# Side-chain swaps in a nanobody against a UPF0102 protein

The target is UPF0102 protein HMPREF3127_03140 from Bacteroidota, or possibly one domain of it: MAKHLETGEWGEQMAMEYLVKIGYKIVLRNWRFKNLEVDLIVVDKDTLVFVEVKTRSGTDFGEPYEFVDRKKQRLLIRAAQAYILKTGYVGEVRFDVVAITKSPKTALNHIKDAFWDS

The starting binder is a nanobody: QVQLVESGGGLVQPGGSLRLSCAASRSLRSFIIIGWYRQAPGKERESVASHLLDRFTDYADSVKGRFTISRDNAKNTVYLQMNSLKPEDTAVYYCTTVLRGSGSQSWGQGTQVTVSS

Backbone model:
């Protein structure tokens, strides 16, 4: 089987490996429900964390690589509510962004609790 | 086990306002999700406004800027302020909650909102 990953799949793999390295536990990858999507669902101690992974090949013009627009923020909040309803999760919830630049050198920026006060 | 009682619905002209109330039988802090849904004739029930953990608020795109969800923890009451009402807002409005401990979801019986001239 080919082991080459598309840039987005590579970014998610890198984010997952990083999160495991810092002690998070992976719950799900690429969770989908109706029109809702979450790149990674993980646990940081007692907190369920919904992670958006942003990947680019180099330094592009425009908005900061970590930016998640308000429409995507709302969709992620809806996804979290759908997940809670389906699973019965009852603890704390957080939204993180993991931004990865592939070149010229791999760089990773983890923004915890990124959706404060939209 | 949770009882939810909606009130405040009624008939209103386009451009008017209503405030819906939902009285809960226990502390609002006992819920992980509190929300308002609506169902128009012939349509599926849809989310209108919700609170997740009293930190995150979401609104349906069709009501953003016109509706506001709020709460009074002392009275165990959740509100939906509806401004600039349109005929498309005509529906039965339901309050819903999800308990922290059990994840159990409860629904009120609904209150009718009719926007018509």
């Amino acid at each position: 089987m080919a082991k080459h990953l598309e840039t987005g799949e590579w970014g998610e793999q890198m984010a997952m490996e990083y999160l495991v390295k810092i002690g998070y536990k992976i719950v799900l990858r690429n969770w989908r429900f109706k029109n809702l999507e979450v790149d990674l669902i993980v646990v940081d101690k007692d907190t369920l964390v919904f992670v958006e992974v942003k990947t680019r090949s180099g330094t592009d013009f425009g908005e900061p690589y970590e930016f998640v627009d308000r429409k995507k923020q709302r969709l992620l909040i809806r996804a979290a509510q759908a997940y809670i309803l389906k699973t019965g999760y009852v603890g704390e919830v957080r939204f993180d962004v993991v931004a990865i630049t592939k070149s010229p050198k791999t760089a990773l920026n983890h923004i915890k609790d990124a959706f404060w006060d939209s | 086990q949770v009882q939810l009682v909606e009130s405040g619905g009624g008939l209103v002209q386009p451009g008017g306002s209503l405030r819906l109330s939902c009285a809960a039988s226990r502390s609002l802090r006992s819920f992980i999700i509190i929300g308002w849904y609506r169902q128009a004739p012939g349509k599926e029930r849809e989310s209108v406004a919700s609170h997740l953990l009293d930190r995150f608020t979401d609104y349906a795109d069709s009501v953003k800027g016109r509706f506001t969800i709020s709460r009074d923890n002392a009275k165990n009451t959740v509100y939906l302020q509806m401004n600039s009402l349109k005929p498309e807002d005509t529906a039965v409005y339901y309050c819903t909650t999800v308990l922290r401990g059990s994840g159990s979801q409860s629904w009120g019986q609904g209150t009718q909102v009719t926007v018509s001239s």

Residues are numbered sequentially along each chain, without an antibody numbering scheme. All structures and binding outcomes here are computed predictions, and none comes from an assay.

The starting site includes a helical face of the target, with charged Arg74 and Arg78, polar Gln81 and hydrophobic Ile77, Ile84 and Leu85. Beside it lie strand residues Val93 and Phe95 and loop residues Val90, Glu92 and Asp113. The nanobody meets this surface with its three binding loops, CDR1, CDR2 and CDR3, and a little of its framework. Each candidate carries one or more swaps in the nanobody and is compared with the incumbent, the best design so far.

1. With glycine in place of Leu52 in CDR2, predicted affinity is lower. The leucine rests against the target's Gln81, whereas the candidate has no reliable pose. Glycine removes the side chain and loosens the backbone, and either change could account for the loss. The starting design remains the incumbent.

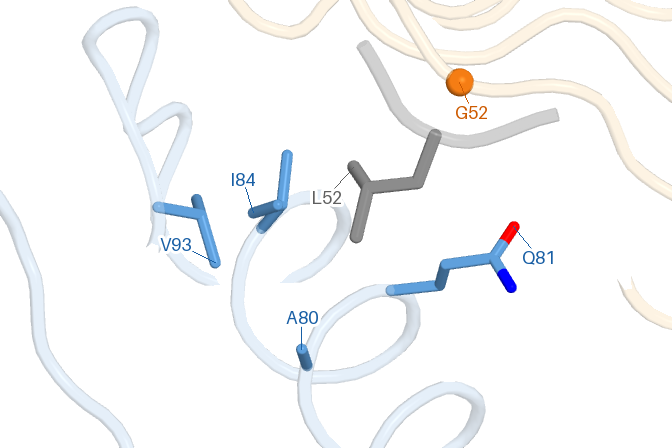
Glycine in place of Leu52, overlaid on the earlier pose near Ala80, Gln81, Ile84 and Val93, with the old side chain gray, the new residue orange and target residues blue. In every panel, a dashed line is a polar contact in that particular model; the text counts only contacts that most of the models share.

2. Valine in place of Leu99 in CDR3 leaves predicted affinity essentially unchanged. Both side chains only graze the target's Val90, so shortening this one probably costs little. Elsewhere, the binder's Ile33 gains contact with the target's Leu85, and its Arg55 with the target's Trp116, without evident benefit. The swap is not kept.

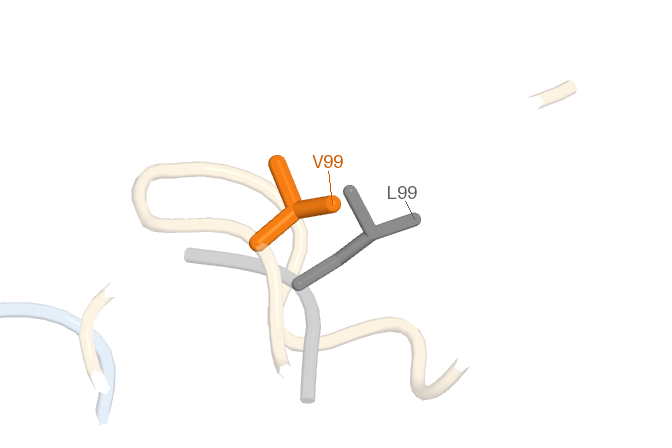
Valine in place of Leu99, with no target residue close enough to be drawn.

3. Phenylalanine in place of Asp58 in CDR2 is predicted to destabilize the complex. The aspartate lies against the target's Arg78 and forms a salt bridge with it. The candidate cannot be placed with confidence, but a neutral ring cannot supply that charge pairing, which is a likely reason for the loss. Asp58 stays.

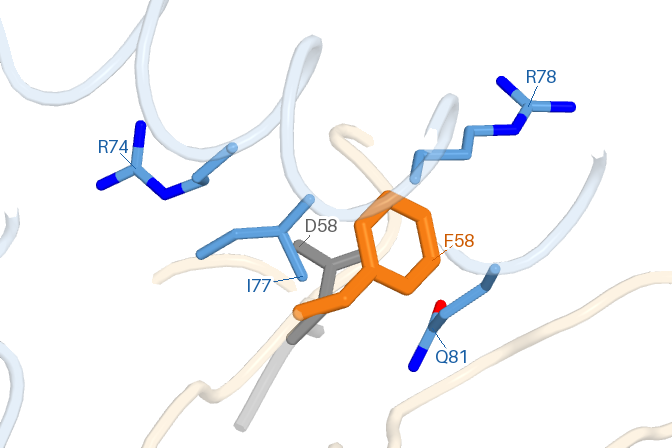
Phenylalanine in place of Asp58, with the target's Arg74, Ile77, Arg78 and Gln81.

4. Predicted affinity decreases with methionine in place of Phe56 in CDR2. The original ring packs against the target's Ile77 and Phe95, a hydrophobic patch spanning helix and strand. Methionine is also hydrophobic, yet it yields no dependable pose, suggesting that the patch prefers a broad, rigid ring to a flexible chain. The incumbent stands.

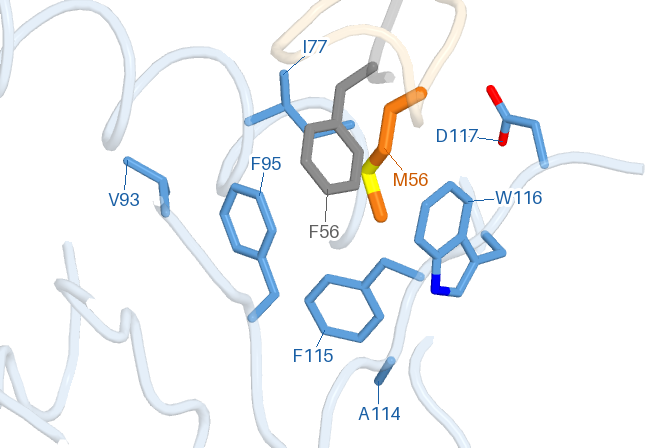
Methionine in place of Phe56, with target residues including Ile77, Val93, Phe95 and Phe115.

5. Leucine in place of Ile32 in CDR1 makes no appreciable difference to predicted affinity. The isoleucine contacts the target's Ile84 and Val90, and leucine offers the same bulk with different branching. The candidate's pose is uncertain, however, so there is no telling whether those contacts survive. Ile32 is retained.

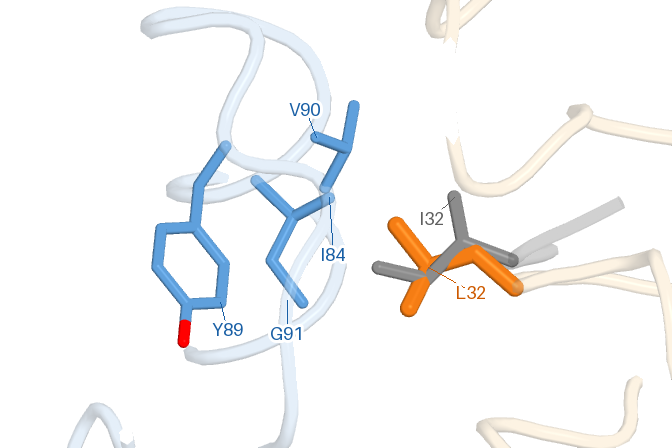
Leucine in place of Ile32, with the target's Ile84, Tyr89, Val90 and Gly91.

6. With valine in place of Phe56, predicted affinity is lower, and no convincing pose emerges. A short, branched side chain probably cannot cover the target's Ile77 and Phe95 as the ring does. Together with the methionine result, this suggests that hydrophobic character alone is insufficient here. The swap is dropped.

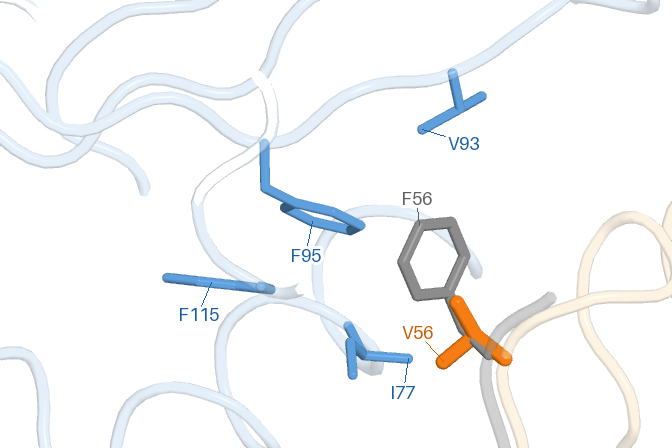
Valine in place of Phe56, overlaid on the earlier pose beside the target's Ile77, Val93, Phe95 and Phe115.

7. With glutamate in place of Ser104 in CDR3, predicted affinity is higher. Neither residue makes a persistent contact with the target, so the contacts do not explain the gain. An effect on loop shape or long-range electrostatics is possible. This candidate becomes the incumbent, and Glu104 is carried forward.

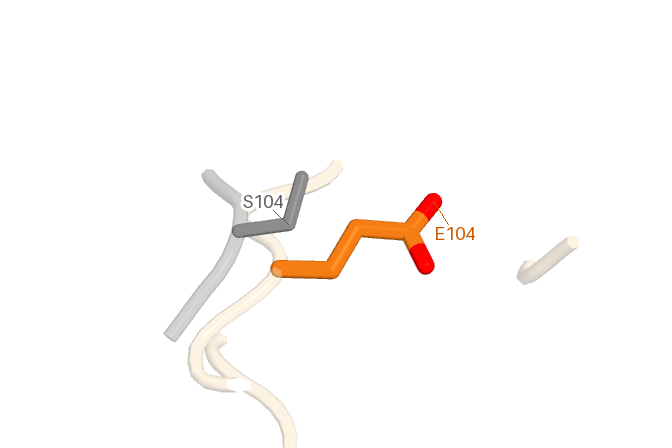
Glutamate in place of Ser104, with no target residue near enough to appear.

8. Serine in place of Leu99 and isoleucine in place of Gly101, both in CDR3, are together predicted to stabilize the complex. Each position only brushes the target's Val90, before and after, and the binder's Ile32 loses its contact with that valine. These contacts offer no clear explanation. Trading bulk and flexibility between the positions may reshape the loop, but neither swap can be credited alone. Both enter the new incumbent.

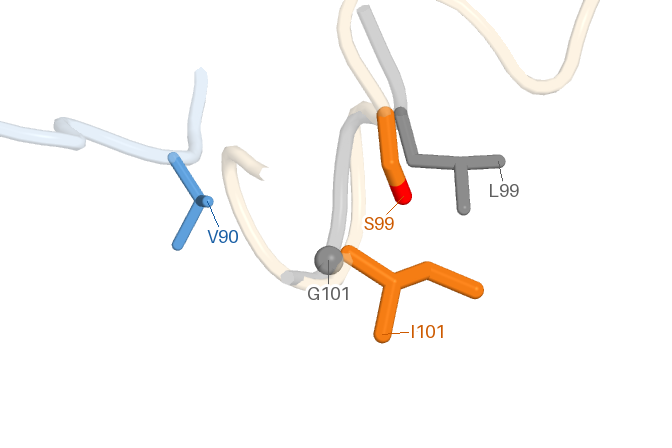
Serine in place of Leu99 and isoleucine in place of Gly101, with the target's Val90.

9. Predicted affinity decreases sharply with lysine in place of Ser50 in CDR2 and methionine in place of Ser99 in CDR3. In the incumbent, Ser50 hydrogen-bonds to the target's Gln81 and Ser99 has only marginal contact with its Val90. The candidate has no trustworthy pose. A long, positive lysine could crowd the interface and repel the target's nearby Arg78, although the methionine may also contribute. Both serines stay.

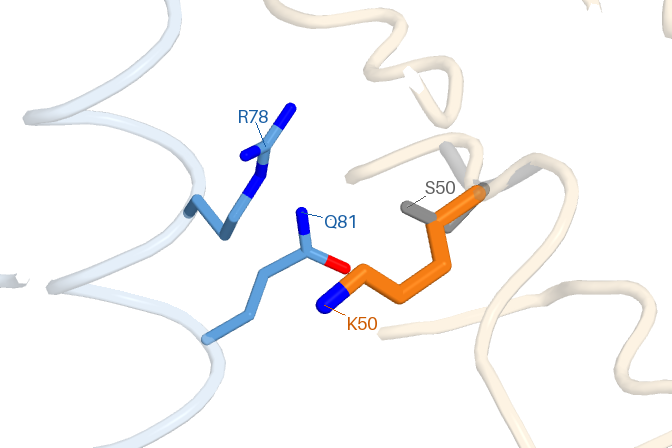
Lysine in place of Ser50, overlaid on the earlier pose beside the target's Arg78 and Gln81.

10. Glycine in place of Asp54 in CDR2 leaves predicted affinity about level. Neither residue holds a steady contact with the target, which plausibly explains why removing this charge matters little in the current pose. The incumbent keeps its aspartate.

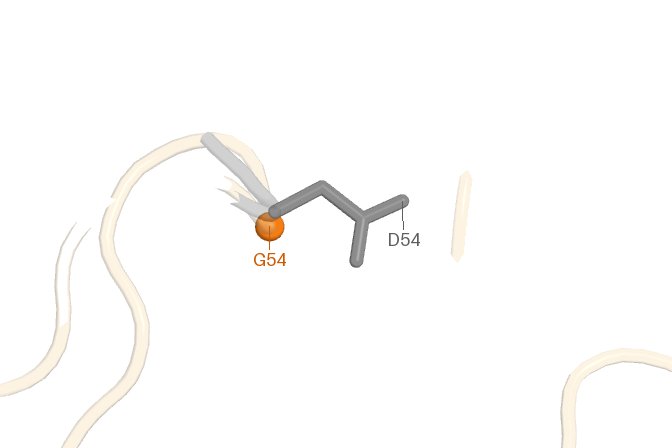
Glycine in place of Asp54, with no target residue within drawing range.

11. Proline in place of Gly103 in CDR3 is predicted neither to stabilize nor to destabilize the complex noticeably. The glycine skims the target's Gly88 and Val90, while the proline ring packs against them. Perhaps the constraint on the backbone offsets the closer fit, or this loop surface simply contributes little. The swap is not adopted.

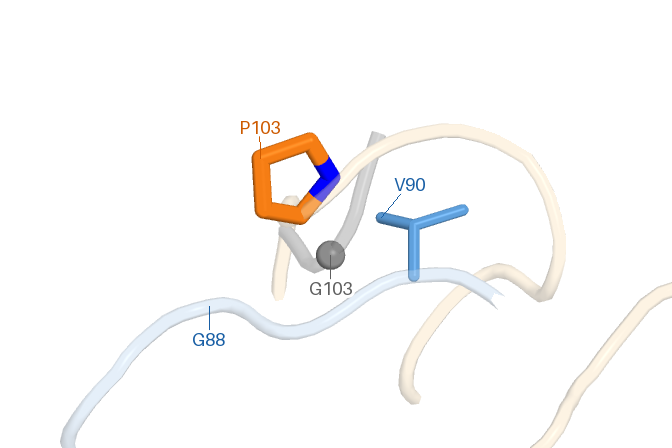
Proline in place of Gly103, with the target's Gly88 and Val90.

12. With proline in place of Asp58, predicted affinity is far lower and the pose is unresolved. Like phenylalanine, proline cannot form the salt bridge to the target's Arg78. It also restricts the backbone and removes an amide hydrogen, which may explain the larger penalty. Both results point to the value of an acid here, and Asp58 remains.

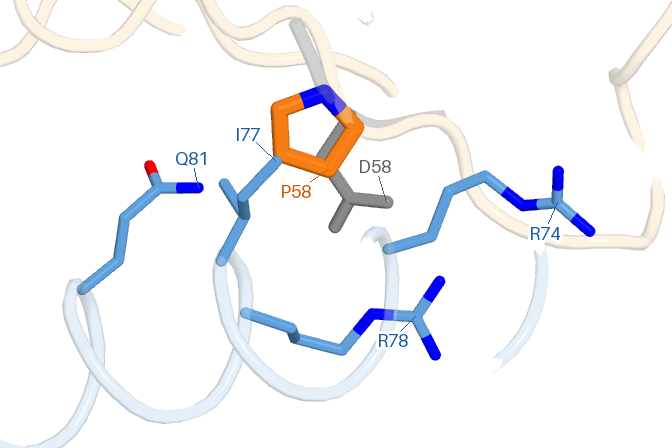
Proline in place of Asp58, overlaid on the earlier pose near the target's Arg74, Ile77, Arg78 and Gln81.

13. Predicted affinity increases with glutamate in place of Tyr59 in CDR2. Both residues hydrogen-bond to the target's Arg78 through their backbone, so no new contact accounts for the gain. A reasonable inference is that added negative charge suits the neighborhood of the target's Arg74 and Arg78, even without a salt bridge. The candidate takes over as incumbent.

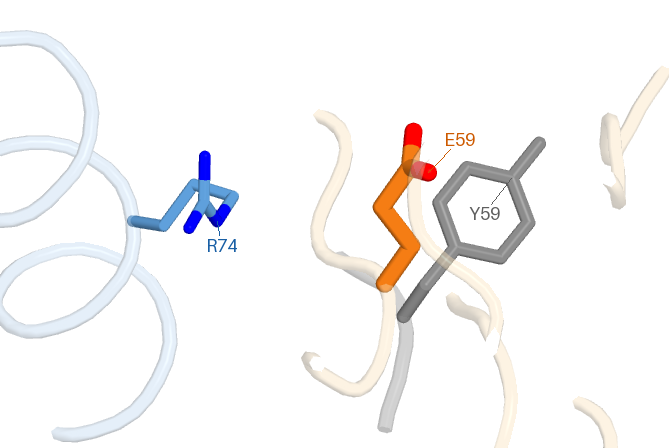
Glutamate in place of Tyr59, with the target's Arg74.

14. Threonine in place of Ile32 gives much the same predicted affinity. The smaller, more polar residue still packs against the target's Ile84, and the binder's framework Asp61 regains a salt bridge to the target's Arg78. Since leucine is also neutral, position 32 seems tolerant in this pose. The incumbent is unchanged.

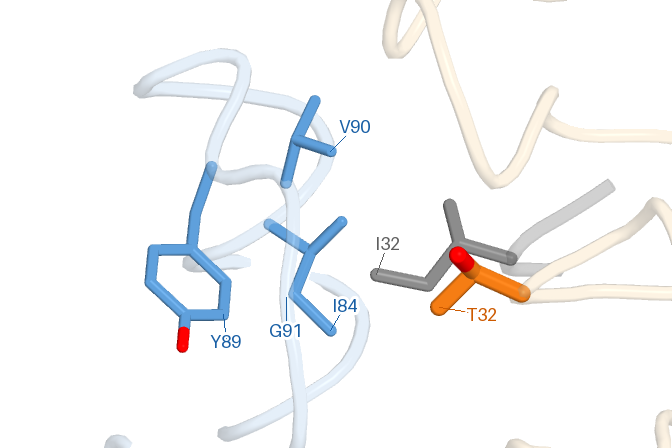
Threonine in place of Ile32, with the target's Ile84, Tyr89, Val90 and Gly91.

15. Glutamine in place of Phe56 is predicted to destabilize the complex severely. In this incumbent, the ring contacts the target's Phe115 as well as its Ile77 and Phe95. The candidate finds no credible pose. Glutamine lacks the ring, as methionine and valine do, and its polar amide is probably a still poorer match for this hydrophobic patch. Phe56 is kept.

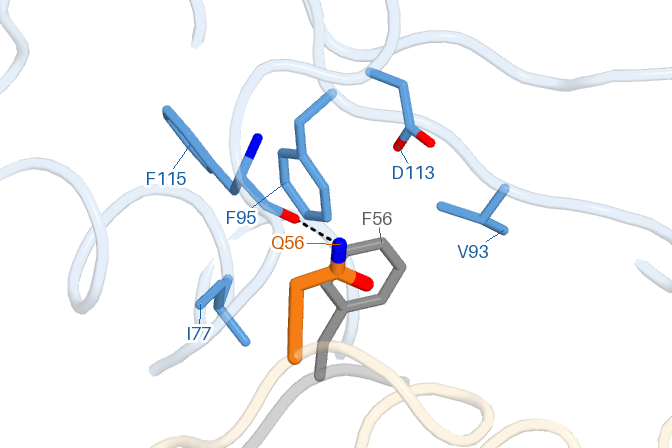
Glutamine in place of Phe56, with the target's Ile77, Val93, Phe95, Asp113 and Phe115.

16. With lysine in place of Arg100 in CDR3, predicted affinity holds roughly steady. The arginine forms a salt bridge with the target's Glu92, whereas the lysine merely grazes its Val90 and Gly91. The binder's Leu53 and Val98 also lose contact with the target's Glu92 and Leu85, respectively. A renewed salt bridge from the binder's Asp61 to the target's Arg78 may compensate, or the lost contacts may be worth little. Arg100 stays.

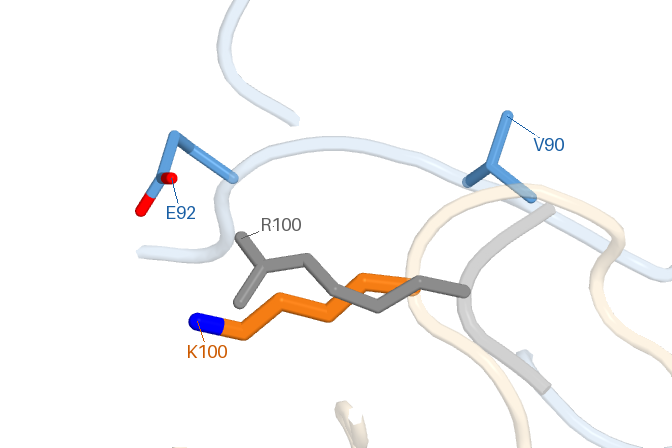
Lysine in place of Arg100, with the target's Val90 and Glu92.

17. With alanine in place of Leu53 in CDR2, predicted affinity is higher. The leucine lies against the target's Glu92 and Val93, but the nanobody now shifts, and the alanine packs against the target's Phe115 and Trp116. The binder's Val98 and Gln105 both leave the target's Leu85. A small methyl group may let CDR2 settle against the aromatic residues, so the gain probably reflects the new arrangement as a whole. This candidate becomes the incumbent.

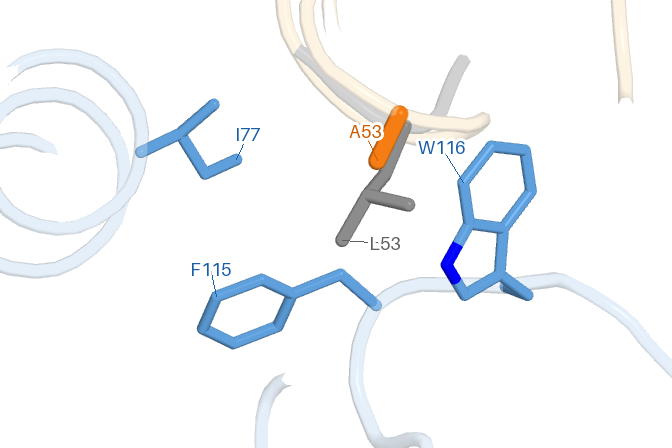
Alanine in place of Leu53, with the old binder overlaid on the new pose beside the target's Ile77, Phe115 and Trp116.

The best design overall carries Ala53, Glu59, Ser99, Ile101 and Glu104. Its predicted affinity is far higher than that of the starting nanobody, and its interface is modelled with confidence.

The final sequence is: QVQLVESGGGLVQPGGSLRLSCAASRSLRSFIIIGWYRQAPGKERESVASHLADRFTDEADSVKGRFTISRDNAKNTVYLQMNSLKPEDTAVYYCTTVSRISGEQSWGQGTQVTVSS

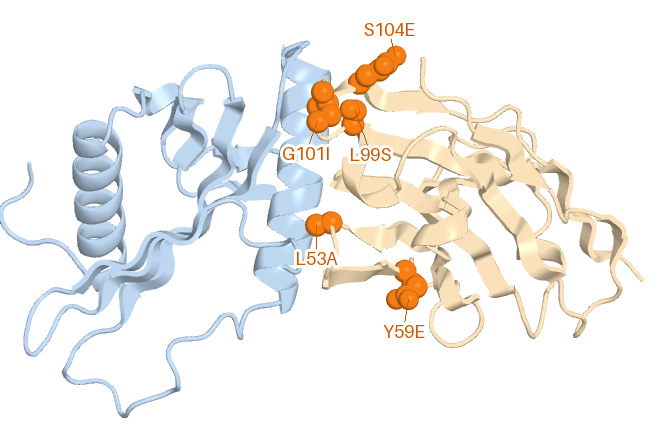
The whole final complex, with the target pale blue, the binder pale orange and side chains that differ from the start as orange spheres.

On the target's helical face, the predictions favor a hydrophobic anchor with polar and acidic partners beside it. In the final pose, the binder's Phe56 packs against the target's Arg70, Gln73, Arg74, Ile77 and Phe115, while its Leu52 meets Arg74 and Ile77. The binder's Asp58 pairs with the target's Arg78, which also hydrogen-bonds to the binder's Ser47 and Ser50. Hydrophobic Ile33 and Val98 on the binder cover the target's Gln81, and the binder's Ile32 reaches the target's Phe95.

Along the target's loop from Asp113 to Asp117, the favored arrangement puts a small residue at binder position 53 against Phe115 and Trp116. Arginines match the loop's acids, with the binder's Arg55 bridging to Asp117 and its Arg100 to Asp113. The binder's Asp54 bonds to this loop's backbone, though its charge sits close to the like charge of Asp117. CDR3 residues 100 to 103 form backbone-to-backbone hydrogen bonds with the target's Gly91 to Val93, so loop shape probably matters there. Glutamates at binder positions 59 and 104 are also favored, without direct contacts to explain why.

The swaps to avoid are all judged before the pose shifts, but they involve positions that remain at the interface. The predictions disfavor stripping the side chain from Leu52, removing the acid at position 58, combining lysine at 50 with methionine at 99, and giving up the aromatic ring at 56, especially for a polar side chain.